# Designing a minibinder against an Hsp90 ATPase activator homologue

The target is a Bacteroidota protein containing an Activator of Hsp90 ATPase homologue 1/2-like C-terminal domain. The binding site combines a helical surface with neighbouring loops and strand residues, and offers both hydrophobic and charged side chains.

Target sequence, possibly one domain of the protein: MKSNGLFDFSIDRENRTIRITREFDASLELVWQAWTMPQLLDQWCAPNPYRTETKTLDFQEGGFWHYAIVSPEGNKHWSRYDYKKIEPQKSITELRAFSDENGRVNPDFPRTECTLIFSETDGKTRVKITEKYKSPEMFEKMATTSHKKGFSSHLKNLDDLLLTLKNR

Starting minibinder, 71 residues: GKSTPEQIERRRRMREMLEAAIAELEAAEKDLEENGDENEPEDQYLRAQIPIALGMAHVMLKKVKDLEAAE

The predicted pose of the binder on its target:
Amino acid sequence: MKSNGLFDFSIDRENRTIRITREFDASLELVWQAWTMPQLLDQWCAPNPYRTETKTLDFQEGGFWHYAIVSPEGNKHWSRYDYKKIEPQKSITELRAFSDENGRVNPDFPRTECTLIFSETDGKTRVKITEKYKSPEMFEKMATTSHKKGFSSHLKNLDDLLLTLKNR
Amino acid sequence: GKSTPEQIERRRRMREMLEAAIAELEAAEKDLEENGDENEPEDQYLRAQIPIALGMAHVMLKKVKDLEAAE
Repeated sequence: MKSNGLFDFSIDRENRTIRITREFDASLELVWQAWTMPQLLDQWCAPNPYRTETKTLDFQEGGFWHYAIVSPEGNKHWSRYDYKKIEPQKSITELRAFSDENGRVNPDFPRTECTLIFSETDGKTRVKITEKYKSPEMFEKMATTSHKKGFSSHLKNLDDLLLTLKNR
Repeated sequence: GKSTPEQIERRRRMREMLEAAIAELEAAEKDLEENGDENEPEDQYLRAQIPIALGMAHVMLKKVKDLEAAE
């Protein structure tokens, strides 16, 4: 049975910001682990038969997450998140970028600044995500129904993982 | 400053390549809207990737157009 919890996707054009709020039927501790542990991130960030493959995750301020999305044909598309600020079980501020396989950030594209805020109420966890874009061109293509649907699908995979973790 | 003929031609080829990529991506996005299956993993992946690819192409296209305007 799938969660029918809160999902809000709003577009703040004045600030070139996309704001997402999603509620998960799991404890703050479990949701935090799912967002910060490479063996968990690798399970929910891509739909089957696509896979997330973490190369390095150094979860601390000044650290980074370097990973690929791997297609069924074996093609890898690399990304790097650099952690700017971490408040354990409360928030993460990160700079998201495309990268090469060696973790070198692609300088041709501005990075997206994302903030995740975690809170718990009545045994459920709410995550507020802010995606702030420097490029108007990038923002206009991300402020779309396609991005909303892709994000929603991504978070449904997390619901499935959390259900599995709760039943252990 | 003045661009060389080689630089002008390289920019023209880049612009054309970007415009073609954008058209292909827009056609794929329309096809997903009209014919996509929300439960198909490839369609789920493409819905996440097409906005990103379009954004990247438009960022690059603006850079090329800015250089052309500086001529």

The binder meets the site mostly through its second helix, with further contacts from its first helix and the connecting loop. All structures and binding effects here, however plausible, are predictions and not measurements. Each variant is built on, and compared with, the running best, and every substitution is in the binder.

## Glu29Tyr

The predicted effect of Glu29Tyr is strongly negative. Glu29, in the first helix, hydrogen-bonds to the target's Ser146, whereas the tyrosine variant has no reliable binding mode. A bulky ring may be unable to reproduce the carboxylate's bond.

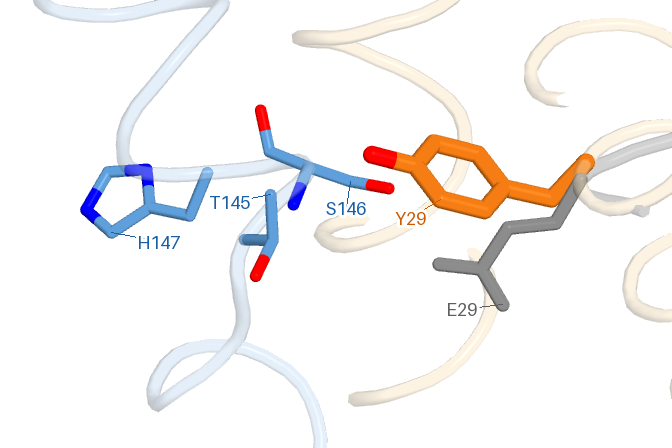
Glu29Tyr, overlaid on the earlier pose near target Thr145, Ser146 and His147, with the old side chain gray, the new one orange and target residues blue. Dashes in these pictures mark polar contacts in a single prediction; some don't hold up in repeat predictions, and the text doesn't count them.

## Glu33Leu

Glu33Leu has a large negative predicted effect. This first-helix glutamate makes no persistent contact with the target, yet with leucine the model cannot place the binder confidently. The contacts do not explain why.

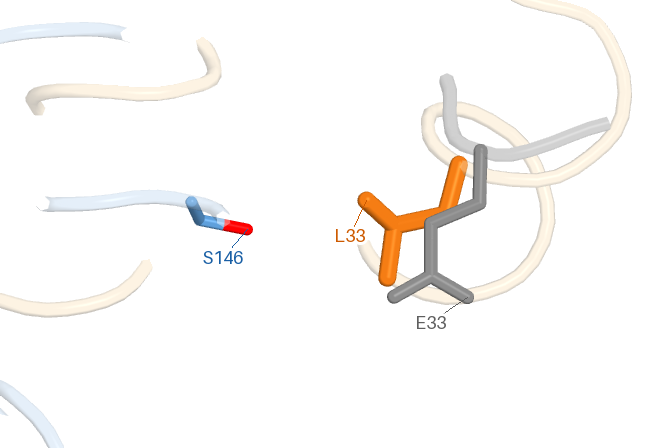
Glu33Leu near target Ser146.

## Glu42Ile + Gln44Gly + Ile52Lys

For these three second-helix substitutions, the predicted effect is sharply negative, and no dependable complex emerges. Glu42 only grazes the target's Tyr50, Gln44 rests on its Ser153, and Ile52 sits against its Phe98, Met138 and Met142. Putting a charge in that hydrophobic patch is a likely cost, though the lysine is not tested alone.

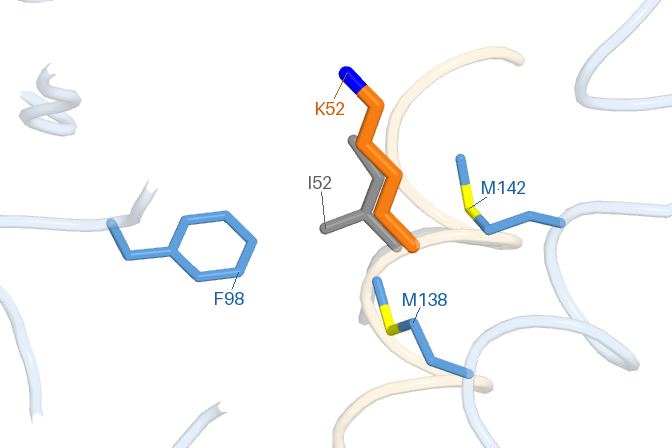
Ile52Lys, overlaid on the earlier pose beside target Phe98, Met138 and Met142.

## Pro41Leu + His58Trp + Val59Arg

This combination is strongly negative in the prediction. Along the second helix, Pro41 originally contacts the target's Asn48 and Pro49, His58 its Glu137 and Lys141, and Val59 its Phe109. The variant's placement is uncertain, so the lost proline rigidity, the bulky tryptophan and the new charge all remain possible causes.

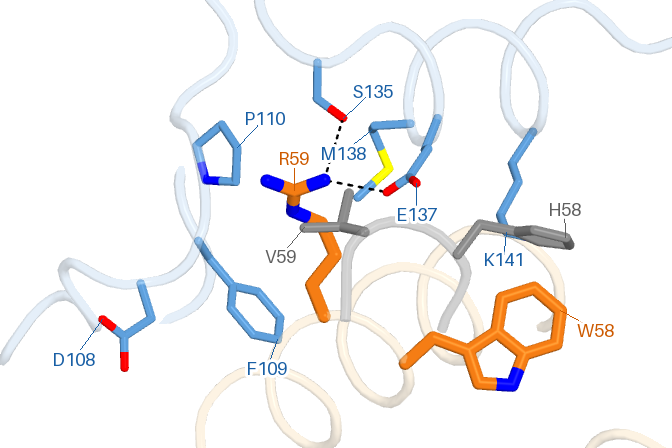
Val59Arg and His58Trp near target Phe109, Glu137, Met138 and Lys141.

## Tyr45Phe + Met56Gln + Val59Ile

Together, these second-helix substitutions have a positive predicted effect. Phe45 keeps the tyrosine's contacts with the target's Tyr50 and Ile69 and adds its His77. Gln56 stays on target Phe109 while trading Phe98 for Met138. Ile59, one carbon larger than valine, reaches beyond target Phe109 to Ser135 and Met138. Elsewhere, the binder's Glu33 gains a salt bridge to target Lys149.

Fuller hydrophobic packing may explain the gain, but no single substitution can claim it. All three are carried forward in the new running best.

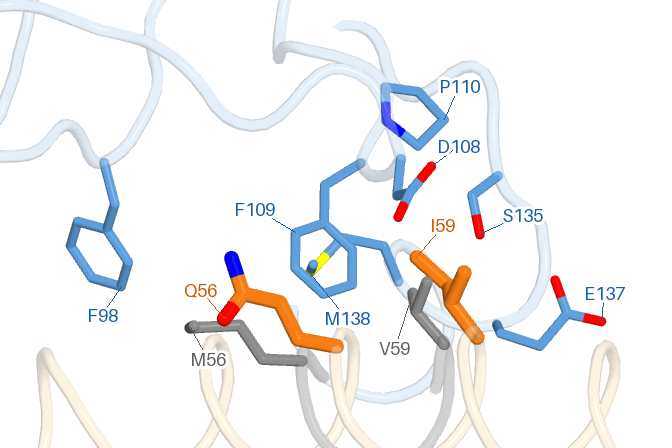
Val59Ile and Met56Gln beside target Phe98, Phe109, Ser135 and Met138.

## Arg47Phe

With Arg47Phe, the predicted effect is positive. The second-helix arginine lies against the target's Lys149, bringing like charges together. Phenylalanine keeps that contact and adds target Ser146, probably relieving repulsion while laying a flat ring against the lysine's hydrocarbon stem.

The binder's Gln44 also gains a hydrogen bond to target Asn48, although the Glu33 salt bridge disappears. Phe47 joins the running best.

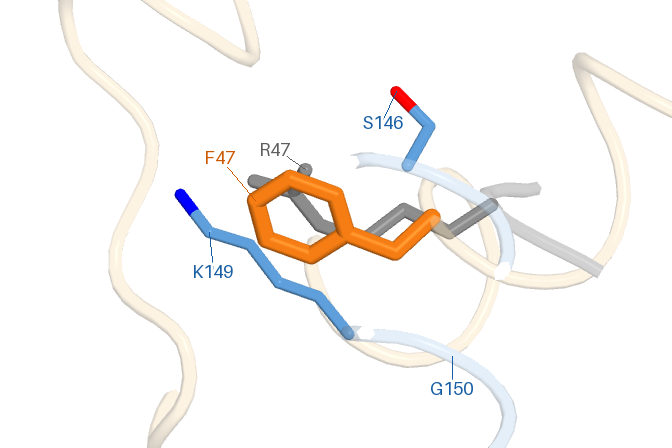
Arg47Phe beside target Ser146, Lys149 and Gly150.

## Phe47Ile

Phe47Ile produces a large negative predicted effect. Isoleucine still touches the target's Ser146 and Lys149, but the binder's Phe45 loses its contact with target Pro47 and its backbone hydrogen bond to target Asn48. Binder Met60 also leaves target Asp108. Removing the positive charge is apparently not enough: the ring's size or shape seems to help seat the helix.

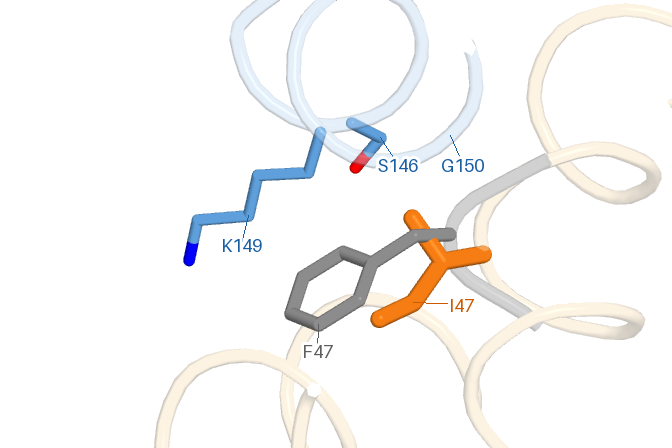
Phe47Ile beside target Ser146, Lys149 and Gly150.

## Pro41Lys + Leu54Ile + Gln56Val

Here the predicted effect is heavily negative. Each position keeps its target partners: Asn48 and Pro49 for 41, Lys141 for 54, and Phe98 and Phe109 for 56, as in the running best. Farther along the helix, however, binder Ile59, Met60 and Lys62 lose target Ser135, Asp108 and Glu137, respectively. Isoleucine and valine branch close to the backbone and might disturb the helix's fit, but the lysine could also contribute.

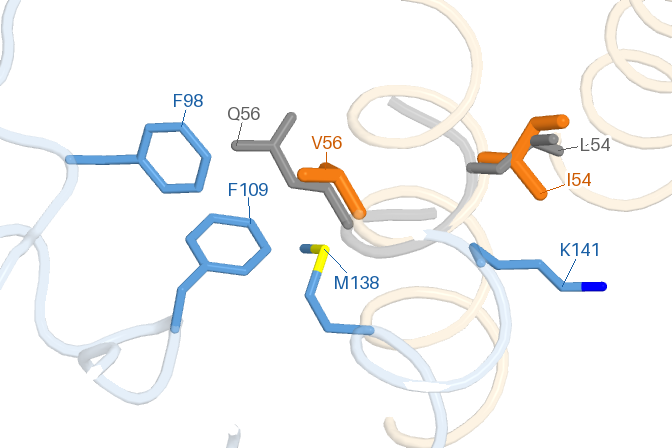
Gln56Val and Leu54Ile near target Phe98, Phe109, Met138 and Lys141.

## Glu29Arg + Gln49Glu + Lys62Met

The prediction for this trio is strongly negative. Arg29 gives up the glutamate's hydrogen bond to target Ser146 and lies against the positively charged Lys141. In the second helix, position 49 exchanges glancing contacts with target Pro47 and Ile69 for a hydrogen bond to Tyr50. Position 62 leaves target Glu137 for Asp100, Arg104, Val105 and Asn106.

The binder's hydrogen bonds to target Asn48 vanish too. The binder appears to have shifted, and its new contacts do not seem to compensate.

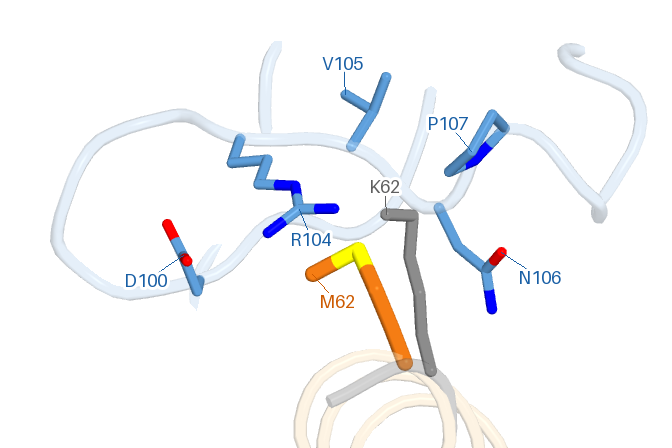
Lys62Met near target Asp100, Arg104, Val105 and Asn106, with the old binder overlaid on the new pose.

## Glu38Trp + Gln56Ile + Lys62Tyr

A large negative predicted effect follows these substitutions, and the binder's position becomes unclear. Glu38, in the connecting loop, forms a salt bridge with the target's Lys149, which tryptophan cannot do. Gln56's contacts with target Phe98 and Phe109 and Lys62's with Glu137 are also at stake, so the lost charge pair is only one candidate.

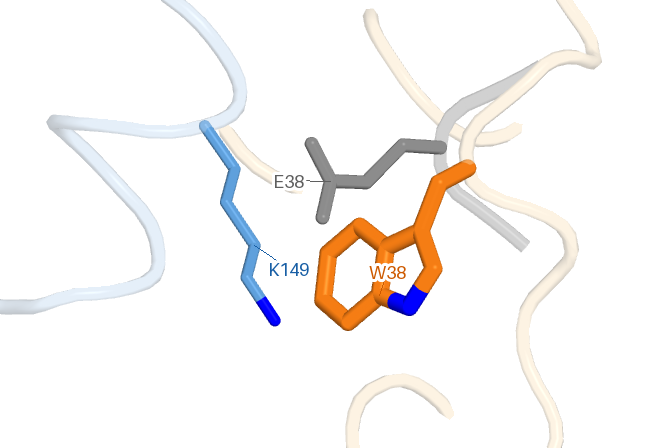
Glu38Trp, overlaid on the earlier pose beside target Lys149.

## His58Tyr

The predicted effect of His58Tyr is essentially neutral. Tyrosine lies against the target's Glu137 and Lys141 just as histidine does, suggesting that either ring serves. The running best keeps histidine.

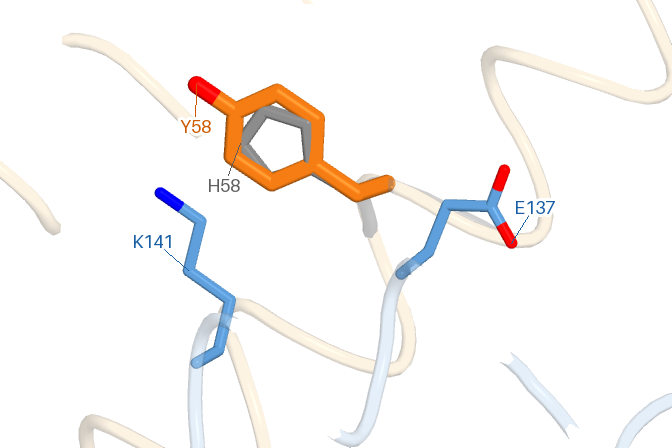
His58Tyr beside target Glu137 and Lys141.

## Phe45Arg

For Phe45Arg, the predicted effect is severely negative. Phe45 nestles against the target's Pro47 and Tyr50, with its backbone hydrogen-bonded to Asn48, while the arginine variant finds no convincing pose. A flexible, charged side chain is probably a poor match for these ring surfaces.

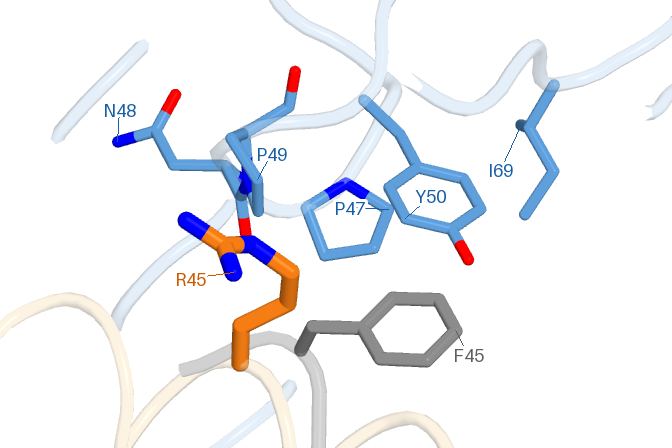
Phe45Arg, overlaid on the earlier pose near target Pro47, Asn48, Tyr50 and Ile69.

## Gln56Met

Restoring methionine with Gln56Met has a negligible predicted effect. Both side chains contact the target's Phe98 and Phe109, although binder Met60 now loses target Asp108. This suggests that the earlier gain owed more to Phe45, Ile59 or both than to the glutamine. Gln56 stays in the running best.

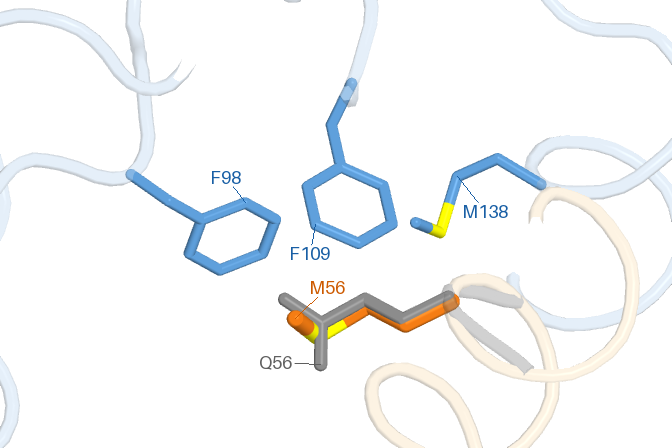
Gln56Met beside target Phe98, Phe109 and Met138.

## Phe47Gln + Gln56Met + Ile59Met

This set has a strongly negative predicted effect. Gln47 retains target Lys149 but loses Ser146, and binder Glu38 no longer packs against that lysine. Met56 keeps target Phe98 and Phe109, while Met59 adds target Pro110 to the isoleucine's partners. Since Gln56Met alone is neutral, suspicion falls on the other two, and losing the ring would fit the Phe47Ile result.

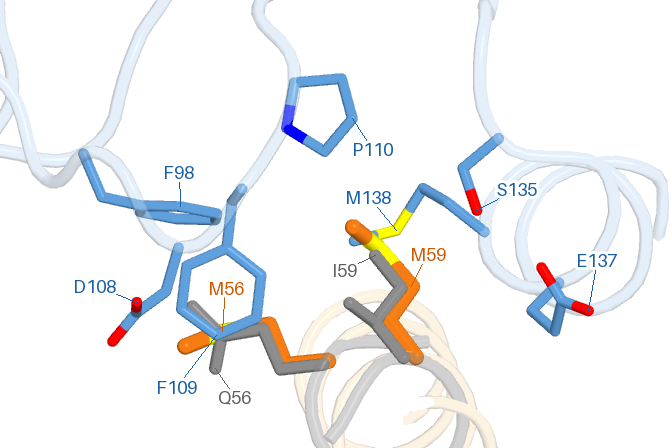
Ile59Met and Gln56Met near target Phe98, Phe109, Pro110, Ser135 and Met138.

## Glu33Leu + Gln44Gly + His58Tyr

The predicted effect of this combination is positive. Glu33, which hydrogen-bonds to target Ser146 in the running best, becomes a leucine resting on target Thr145 and Lys149. Gly44 surrenders the glutamine's bond to target Asn48 and only brushes Gly150 and Ser153. Tyr58 keeps target Glu137 and Lys141.

Nearby, the binder's Glu38 backbone gains a hydrogen bond to target Ser153, Asn39 bonds to target Lys156, and Ala48 meets target Gly150, though Phe45 loses its backbone bond. Removing the side chain at 44 may let the loop approach more closely.

All three enter the running best. Glu33Leu was strongly negative alone in the starting design, so its effect evidently depends on its surroundings.

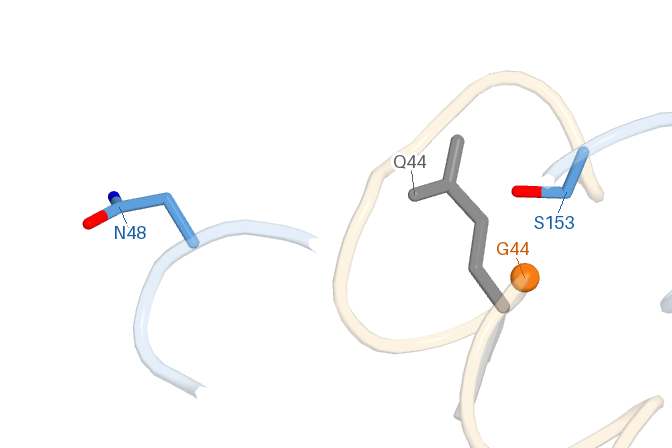
Gln44Gly near target Asn48 and Ser153.

## Glu38Ser + Phe47Thr + Ile52Phe

These substitutions give a large negative predicted effect, with no trustworthy pose. Ser38 cannot form the salt bridge to target Lys149, Thr47 removes the ring beside target Ser146 and Lys149, and Phe52 may crowd target Phe98 and Met142. Their separate costs are unknown.

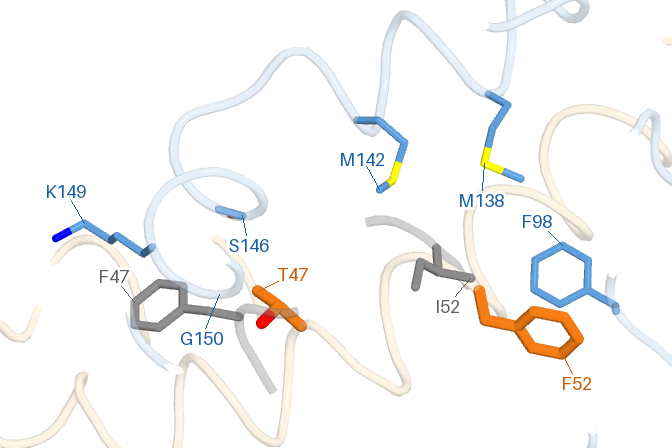
Ile52Phe and Phe47Thr, overlaid on the earlier pose near target Phe98, Met142, Ser146 and Lys149.

## The final design

The overall best carries Glu33Leu + Gln44Gly + Tyr45Phe + Arg47Phe + Met56Gln + His58Tyr + Val59Ile. It is predicted to be far better than the start, and its interface is modelled with confidence.

Final sequence: GKSTPEQIERRRRMREMLEAAIAELEAAEKDLLENGDENEPEDGFLFAQIPIALGQAYIMLKKVKDLEAAE

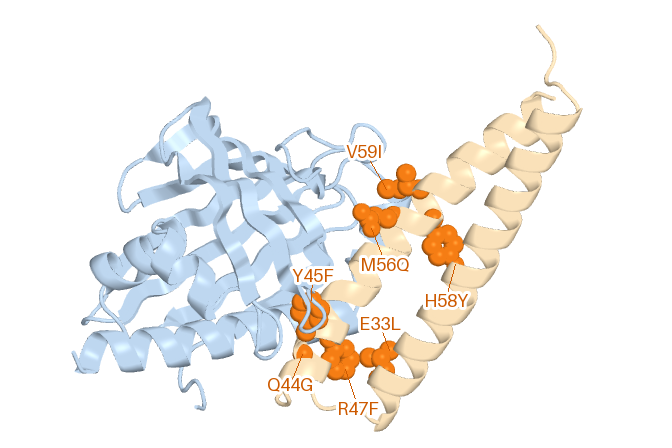
The final complex, with the target pale blue, the binder pale orange and side chains that differ from the start as orange spheres.

## What this target wants from a binder

The predictions favor a second helix that presents aromatic rings at 45, against target Pro47, Tyr50 and Ile69, and at 47, against target Ser146 and Lys149. The best design follows these with compact hydrophobic side chains: Pro51 and Ile52 around target Met142, and Ile59 against target Phe109 and Met138. Position 56 accepts glutamine or methionine, and 58 accepts histidine or tyrosine.

Around this core, the favored designs keep Glu29 for target Ser146 and Glu38 for target Lys149. Leu33 and Gly44 are supported only as part of their combination in the improved background.

The predictions argue against arginine at 45 or 47, isoleucine at 47 and tyrosine at 29. Positive charges at 52 or 59 and side chains branched near the backbone at 56 also look risky, though they appear only alongside other substitutions.